# Reading the interface between a minibinder and a phage-related protein

The binder covers a mostly helical surface of its target, a phage-related protein, where charged side chains lie among nonpolar ones and short loops.

Target sequence: MAQKHISIKLWFEEEGKYKTFIAPRTNTKTLFEALKLDETASKAKNLKEVLKSLEDRMKFIVRVFHNQFTLEDFQEGLQSFEVSDEVRRIMGEIMGYEEPDEEEDFLPAAETEDLQLKTE

Starting binder, 92 residues: DRERERLRRELLEDVAEARREAEAELREEPVDSVFIERYNQIRENAEAFEAEIRDGLGDDLAALRLFRDHVLESYRFLKARVRQWLARQRRQ

Folding the sequences together gives this model.
């Protein structure tokens, strides 16, 4: 059964091209690890802890992609301003979160907070 | 100098806006206390961000942007989880 595919595109300087990678199907263990990392990220209290959290999430993502690229490839294959957004996007896809603002714009408001429970 | 100060204020406002949006979300429906606790943890992160601007990171805009992104991500994920939880409650 086809499921949503998680992918990433990274620039490889020595080859002078982009490569696209597809993560294998994720499982419940992967979901729980992502949720734990998100919980830990919520507790970061200074820049050092923020950077540690980001690095840990990047390492986790490399494992989700079954080491098709290294952490160094990940760090070098994105512009510095892209890293946070790509990590957020992939973590959200693993945890099953849609882009919240875009999905909210397309969903009836009733489904979020005003949905009547008479129908399901 | 003026441009740097403007950018600092923009980063602070981004975090403040995200906080207000999260508070509004939590206020509109009774939610599990775990979501309130998570919101409070993220609020503490936002306060730490403000302190870093004041005390230490004022000249490192890349670090400030990274910290802002971190806080915003936390609020976005909290908001997404709350909405999923509310949707499940309404279906029950």
């Amino acid at each position: 059964m086809a499921q949503k595919h998680i992918s990433i595109k990274l620039w490889f300087e020595e080859e002078g091209k982009y490569k696209t990678f597809i993560a294998p199907r994720t499982n419940t263990k992967t979901l729980f690890e992502a949720l734990k990392l998100d919980e830990t990220a919520s507790k970061a209290k200074n820049l050092k802890e923020v950077l540690k959290s980001l690095e840990d999430r990047m390492k986790f993502i490399v494992r989700v992609f079954h080491n098709q690229f290294t952490l160094e490839d990940f760090q070098e294959g994105l512009q510095s301003f892209e890293v946070s957004d790509e990590v957020r996007r992939i973590m959200g896809e693993i945890m099953g979160y849609e882009e919240p603002d875009e999905e909210e714009d397309f969903l009836p408001a009733a489904e979020t907070e005003d949905l009547q429970l008479k129908t399901e | 100098d003026r441009e740097r100060e403007r950018l600092r204020r923009e980063l602070l406002e981004d975090v403040a806006e995200a906080r207000r949006e999260a508070e509004a979300e939590l206020r509109e429906e009774p939610v599990d206390s775990v979501f309130i606790e998570r919101y409070n943890q993220i609020r503490e992160n936002a306060e730490a961000f403000e302190a870093e601007i004041r005390d230490g990171l004022g000249d490192d805009l890349a670090a400030l942007r990274l910290f802002r992104d971190h806080v915003l991500e936390s609020y976005r994920f909290l908001k997404a989880r709350v909405r999923q939880w509310l949707a499940r409650q309404r279906r029950q």

All structures and effects on binding here are computed estimates, not measurements. Each design alters the baseline, meaning the best binder so far.

## Ala48Pro and Phe77Leu

Do Ala48Pro and Phe77Leu favor or disfavor binding?

Prediction: They strongly disfavor it, and no reliable complex emerges. In the binder's third helix, Phe77 lies against target Asp38, Arg88, Met91, Gly92, Met95 and Tyr97. Leucine may underfill that site, while proline may distort the second helix, where Ala48 grazes target Lys45. Either could be responsible.

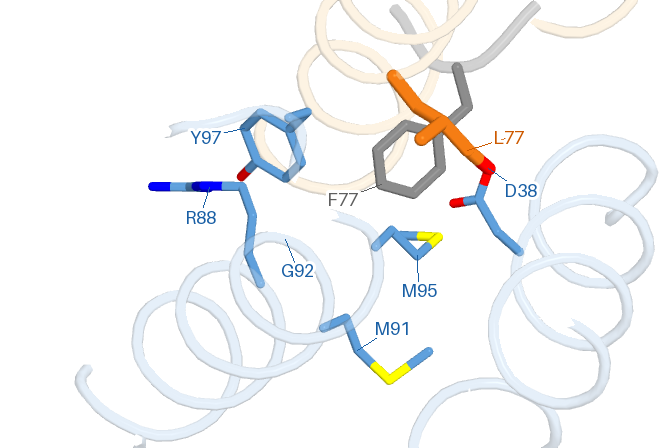
Phe77Leu beside target Met91, Met95 and Tyr97, with the old side chain gray, the new orange and target residues blue. In every panel, a dashed line is a polar contact in that particular model; the description keeps to bonds found in a majority of the models.

## Phe77Arg

Is binding preserved, improved or reduced following Phe77Arg?

Prediction: Greatly reduced. This change alone leaves the binder without a convincing placement. A flexible, charged side chain probably suits the target's methionines poorly, and target Arg88 may repel it.

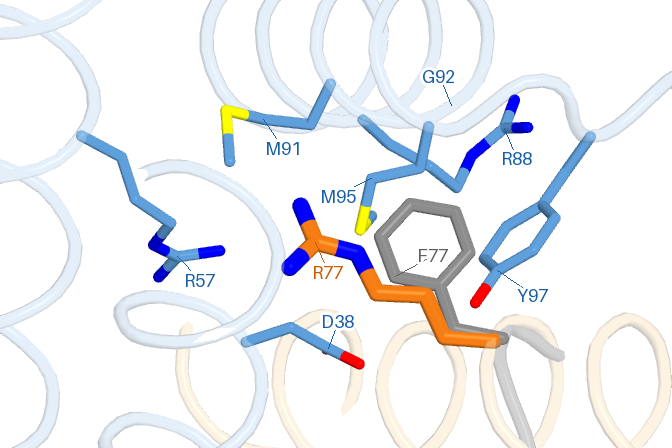
Phe77Arg among target Asp38, Arg88, Met91 and Met95.

## His70Met

How does His70Met compare with the baseline in affinity?

Prediction: It falls far short, and its placement is uncertain. His70, in the binder's third helix, touches target Ala41, Ala44 and Val50 and hydrogen-bonds to target Arg57 and the Ala41 backbone. Methionine cannot reproduce those bonds, though its long, flexible shape may be the greater problem.

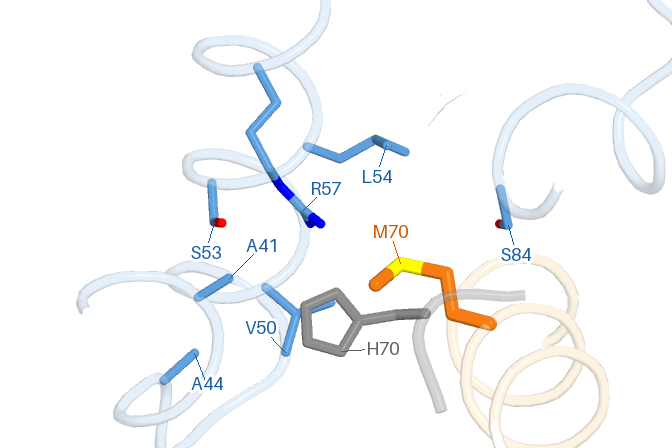
His70Met with target Ala41, Ala44, Val50 and Arg57.

## Glu29Asn and Glu73Asp

Are Glu29Asn and Glu73Asp a gain or a loss for binding?

Prediction: Seemingly a gain, and both enter the baseline. On the third helix, Glu73 forms a salt bridge with target Arg57. The shorter aspartate pairs instead with target Arg88, and the binder shifts. Binder loop position 29 makes no lasting contact, so Asp73 is the likelier contributor, though it is not tested alone.

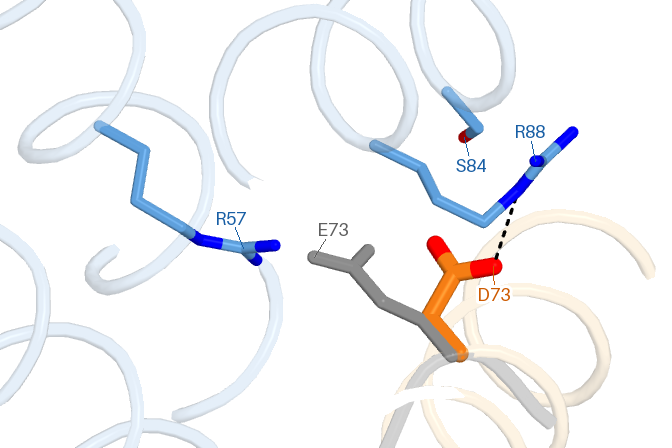
Glu73Asp with target Arg57, Ser84 and Arg88.

## Ala80Tyr and Arg81Val

Do Ala80Tyr and Arg81Val tend to improve or spoil binding?

Prediction: They spoil it badly, leaving no dependable complex. Both original residues, late in the third helix, rest against target Tyr97. Binder Arg81 also hydrogen-bonds to it and pairs with target Asp38. Valine can do neither, and tyrosine may crowd a space sized for alanine.

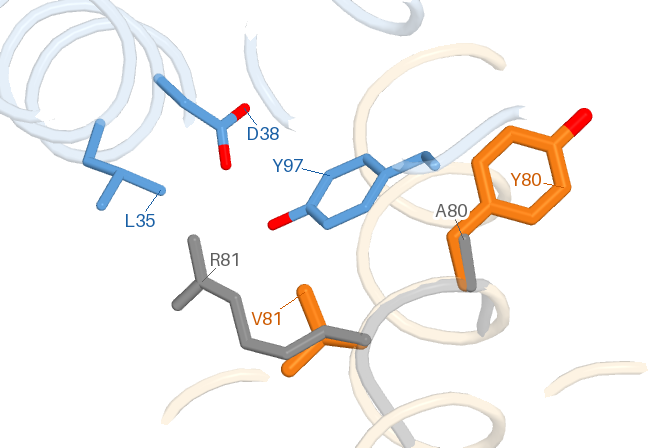
Ala80Tyr and Arg81Val near target Leu35, Asp38 and Tyr97.

## His70Tyr and Phe77Tyr

Do His70Tyr and Phe77Tyr favor or disfavor binding?

Prediction: They heavily disfavor it, and the binding arrangement becomes unclear. Tyrosine may be too large for the histidine's place beside target Ala41 and Val50. At binder position 77, it adds a hydroxyl that could be costly to bury near the target's methionines. The effects cannot be separated.

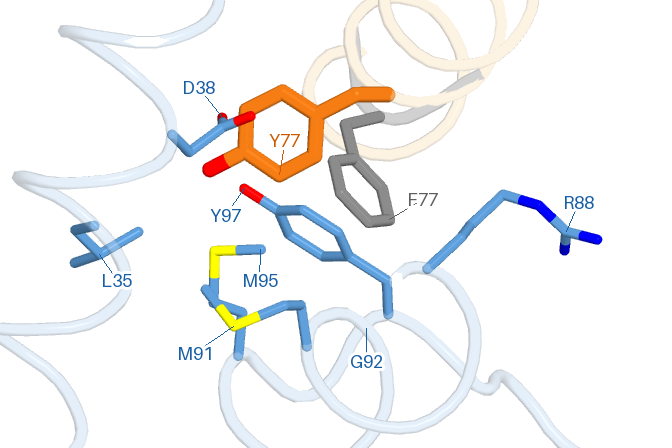
Phe77Tyr among target Asp38, Met91, Met95 and Tyr97.

## Asn45Ser

Is binding preserved, improved or reduced following Asn45Ser?

Prediction: Improved, and serine is carried forward. From the second helix, Asn45 hydrogen-bonds to the backbone of target Ser42 and Ala44. Serine keeps only the latter bond, but binder Glu44 and Ala48 now settle against target Lys45. A smaller side chain may let the helix sit closer, outweighing the lost bond.

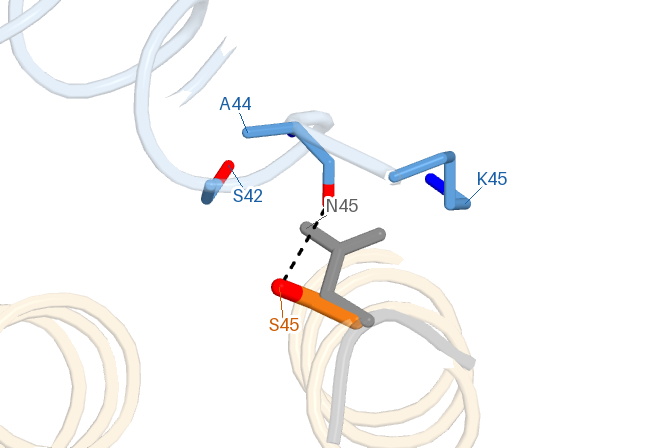
Asn45Ser with target Ser42, Ala44 and Lys45.

## Ile42Asn and Leu66Ser

How does Ile42Asn with Leu66Ser compare with the baseline in affinity?

Prediction: It falls far below, with no trustworthy placement. Ile42 on the second helix only brushes target Ser42, and Leu66 on the third skims target Val50, Leu51, Leu54 and Ser84. Such light contacts hardly explain the loss; perhaps the polar replacements weaken the binder's own packing.

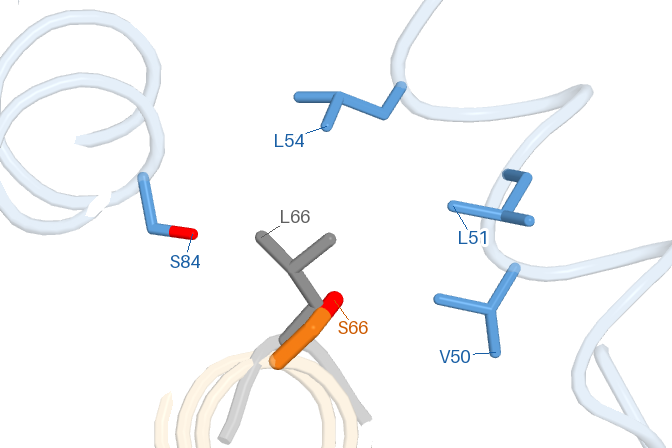
Leu66Ser near target Val50, Leu51, Leu54 and Ser84.

## Leu7Lys and Ser45Asp

Are Leu7Lys and Ser45Asp a gain or a loss for binding?

Prediction: Seemingly a large loss. Aspartate gives up serine's bond to the target Ala44 backbone and merely grazes that stretch, whose carbonyls may disfavor a negative charge. Position 7, in the binder's first helix, makes no stable target contact, but lysine there could disturb the fold.

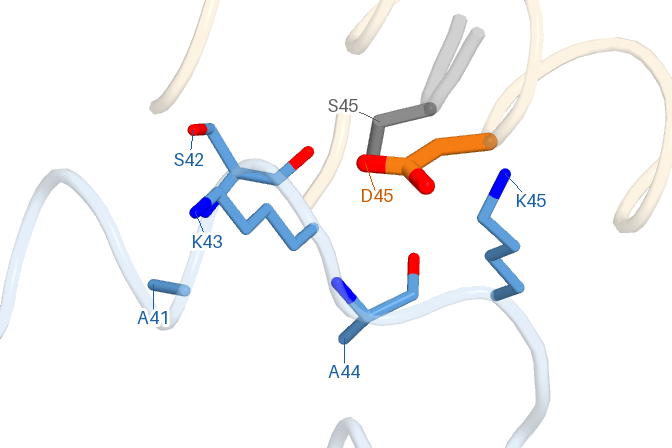
Ser45Asp alongside target Ala41 through Lys45.

## Ala63Leu and Phe67Trp

Do Ala63Leu and Phe67Trp tend to improve or spoil binding?

Prediction: They seem to do neither, so the baseline stands. On the third helix, Leu63 keeps target Leu47 and adds Leu51, while Trp67 keeps target Asn46, Leu47 and Val50 and adds Lys45. This patch appears to accept extra bulk without rewarding it.

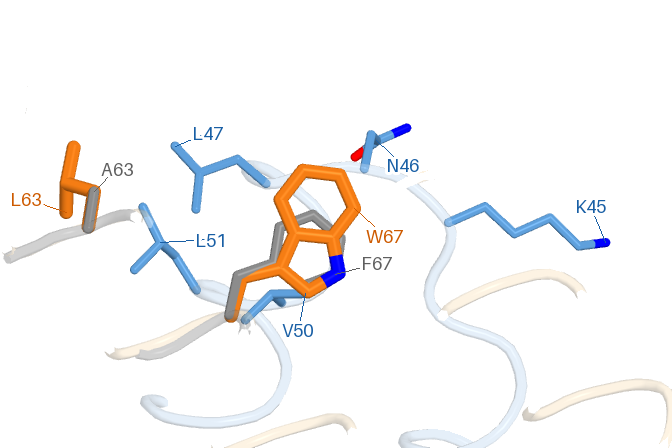
Ala63Leu and Phe67Trp with target Lys45, Leu47, Val50 and Leu51.

## Glu44Gln and Ser74Met

Do Glu44Gln and Ser74Met favor or disfavor binding?

Prediction: They sharply disfavor it, and no credible complex results. Glu44 on the second helix forms a salt bridge with target Lys45, which neutral glutamine cannot. Ser74 on the third lightly touches target Ala41 and Ser42, where methionine may lack room. Both could contribute.

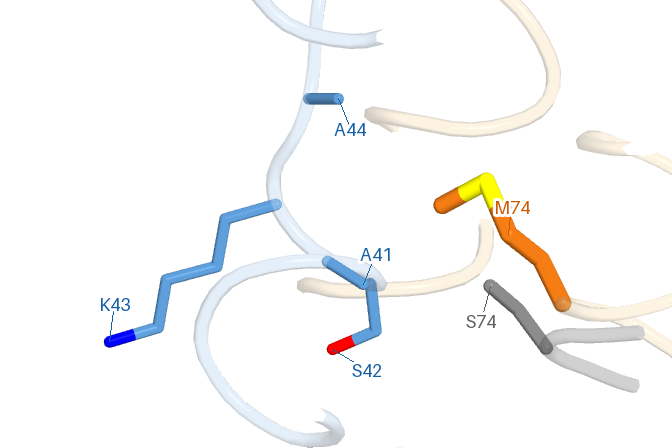
Ser74Met beside target Ala41 through Ala44.

## Gln41Glu

Is binding preserved, improved or reduced following Gln41Glu?

Prediction: Preserved, and the baseline keeps glutamine. Either side chain leans from the second helix onto target Lys43. The added charge yields no salt bridge, a reminder that neighboring opposite charges need not pair.

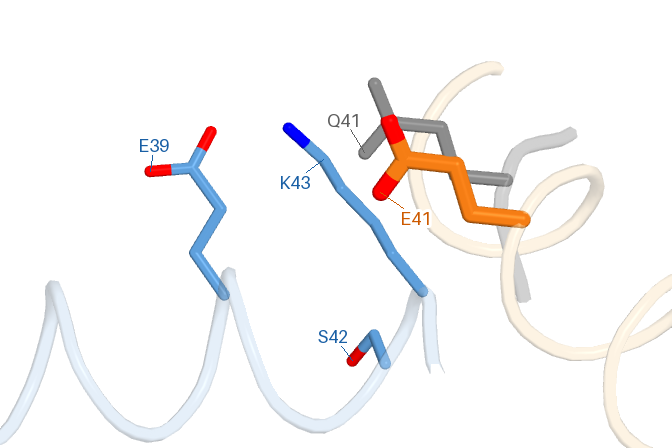
Gln41Glu with target Glu39, Ser42 and Lys43.

## Glu3His and Arg83Tyr

How does Glu3His with Arg83Tyr compare with the baseline in affinity?

Prediction: It matches closely and is not adopted. These positions, in the first and third helices, have no persistent target contact before or after, which probably explains the indifference.

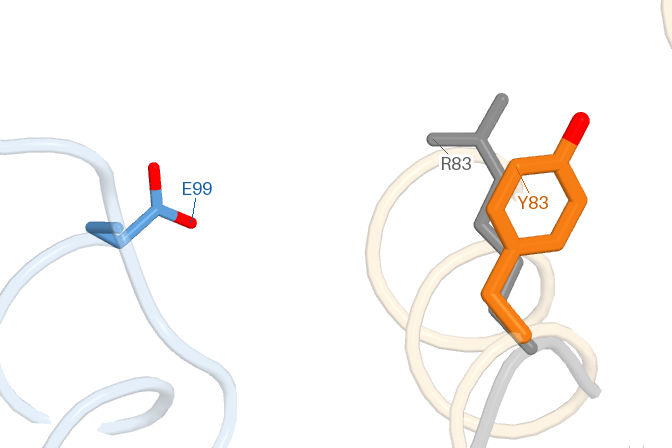
Arg83Tyr with target Glu99.

## His70Val and Arg76Ile

Are His70Val and Arg76Ile a gain or a loss for binding?

Prediction: Seemingly a wash, and neither is kept. Valine loses histidine's hydrogen bonds but still meets target Ala41 and Val50. Further along the third helix, isoleucine retains contact with target Arg88, removing a pairing of like charges but also a salt bridge to target Asp101. The binder shifts, and its Asp73 gains a bridge to target Arg57. Gains may offset losses, so the histidine's bonds appear dispensable in this setting.

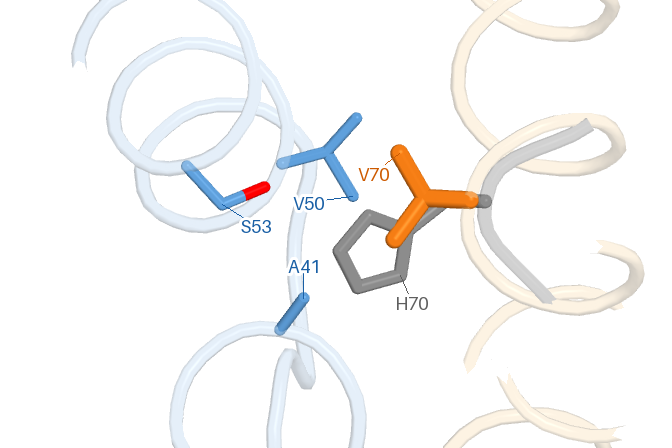
His70Val with target Ala41, Val50 and Ser53.

## Ile42Leu and Glu52Ile

Do Ile42Leu and Glu52Ile tend to improve or spoil binding?

Prediction: They tend to spoil it. On the second helix, Leu42 meets target Ser42 more fully, while Ile52 loses glutamate's faint contact with target Asn46 and Leu47. These small differences offer no clear explanation.

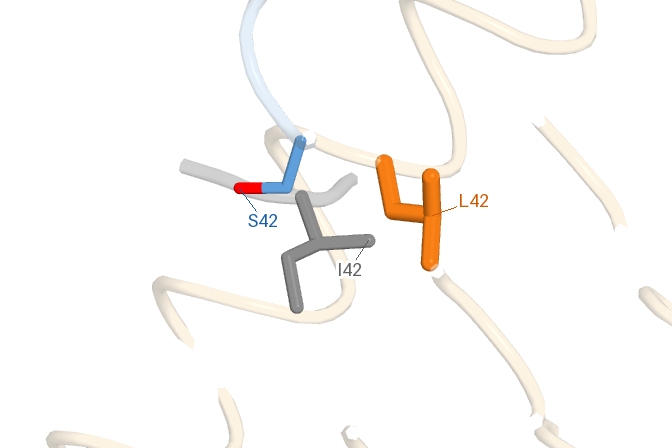
Ile42Leu beside target Ser42.

## Arg38Phe and Glu44Tyr

Do Arg38Phe and Glu44Tyr favor or disfavor binding?

Prediction: They strongly disfavor it. The second helix loses salt bridges from Arg38 to target Asp38 and from Glu44 to target Lys45, and neither ring finds a steady partner. Binder Arg81 picks up bonds to target Asp38 and Tyr97, apparently too little to compensate.

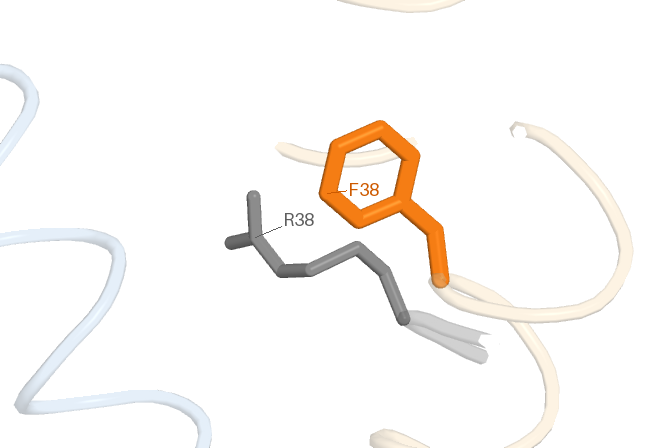
Arg38Phe, with no target residue near enough to draw.

## Asp73Ile and Ser74Leu

Is binding preserved, improved or reduced following Asp73Ile and Ser74Leu?

Prediction: Much reduced. Isoleucine still touches target Arg88 but loses the salt bridge, while leucine presses on target Ser42. The binder moves: its Phe49 reaches target Ala44, Lys45 and Val50, but its Gln41 and Glu44 release target Lys43 and Lys45. The new nonpolar contact seems a poor trade for the lost charge pairs.

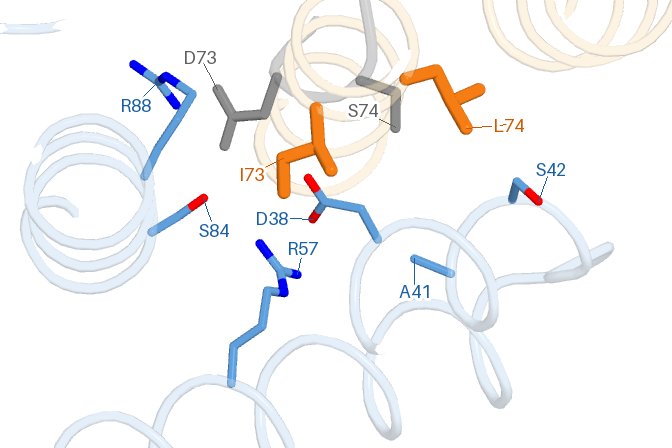
Asp73Ile and Ser74Leu with target Ala41, Ser42, Arg57 and Arg88.

## Glu25Leu and Gly58Ile

How does Glu25Leu with Gly58Ile compare with the baseline in affinity?

Prediction: It outperforms the baseline, and both changes are kept. Where glycine has no steady contact, Ile58 reaches from a binder loop onto target Leu47, and the binder shifts. Position 25 in the first helix stays out of the interface. Covering the target's leucine plausibly helps, though neither change is isolated.

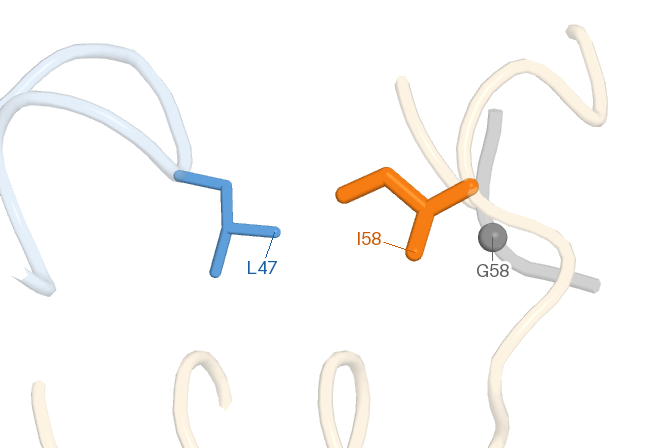
Gly58Ile beside target Leu47.

## What this target wants

The best design combines Glu25Leu, Glu29Asn, Asn45Ser, Gly58Ile and Glu73Asp. It is predicted to bind far better than the start, with a confidently modelled interface.

Final sequence: DRERERLRRELLEDVAEARREAEALLRENPVDSVFIERYNQIRESAEAFEAEIRDGLIDDLAALRLFRDHVLDSYRFLKARVRQWLARQRRQ

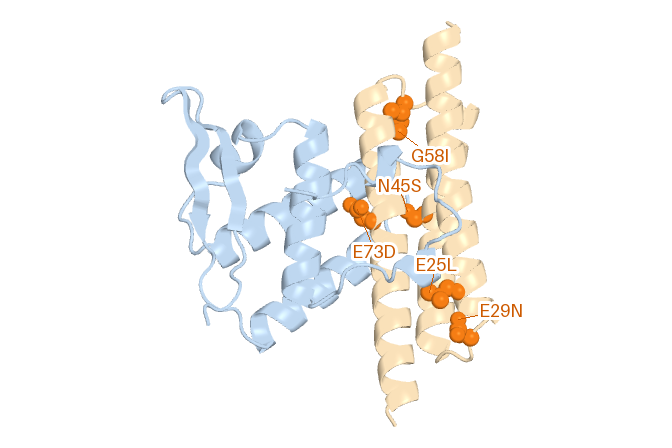
The final complex, with the target pale blue, the binder pale orange and side chains that differ from the start as orange spheres.

On the binder's third helix, the predictions favor Phe77 against the target's methionines and Tyr97, Asp73 near target Arg88, and His70 beside target Ala41, although compact valine is tolerated there alongside Arg76Ile. On the second helix, they favor a small hydrogen-bonding serine at 45.

Paired changes give less certain support for binder Arg38 and Glu44 opposite target Asp38 and Lys45, nonpolar residues at binder positions 58, 63, 66 and 67 around target Leu47, Val50 and Leu51, and keeping binder Ser74, Ala80 and Arg81.

The predictions argue against arginine at binder position 77 and methionine at 70. More tentatively, they discourage aspartate at 45, bulk at 74 or 80, proline within a helix, and trading salt bridges for greasy side chains at 38, 44 or 73.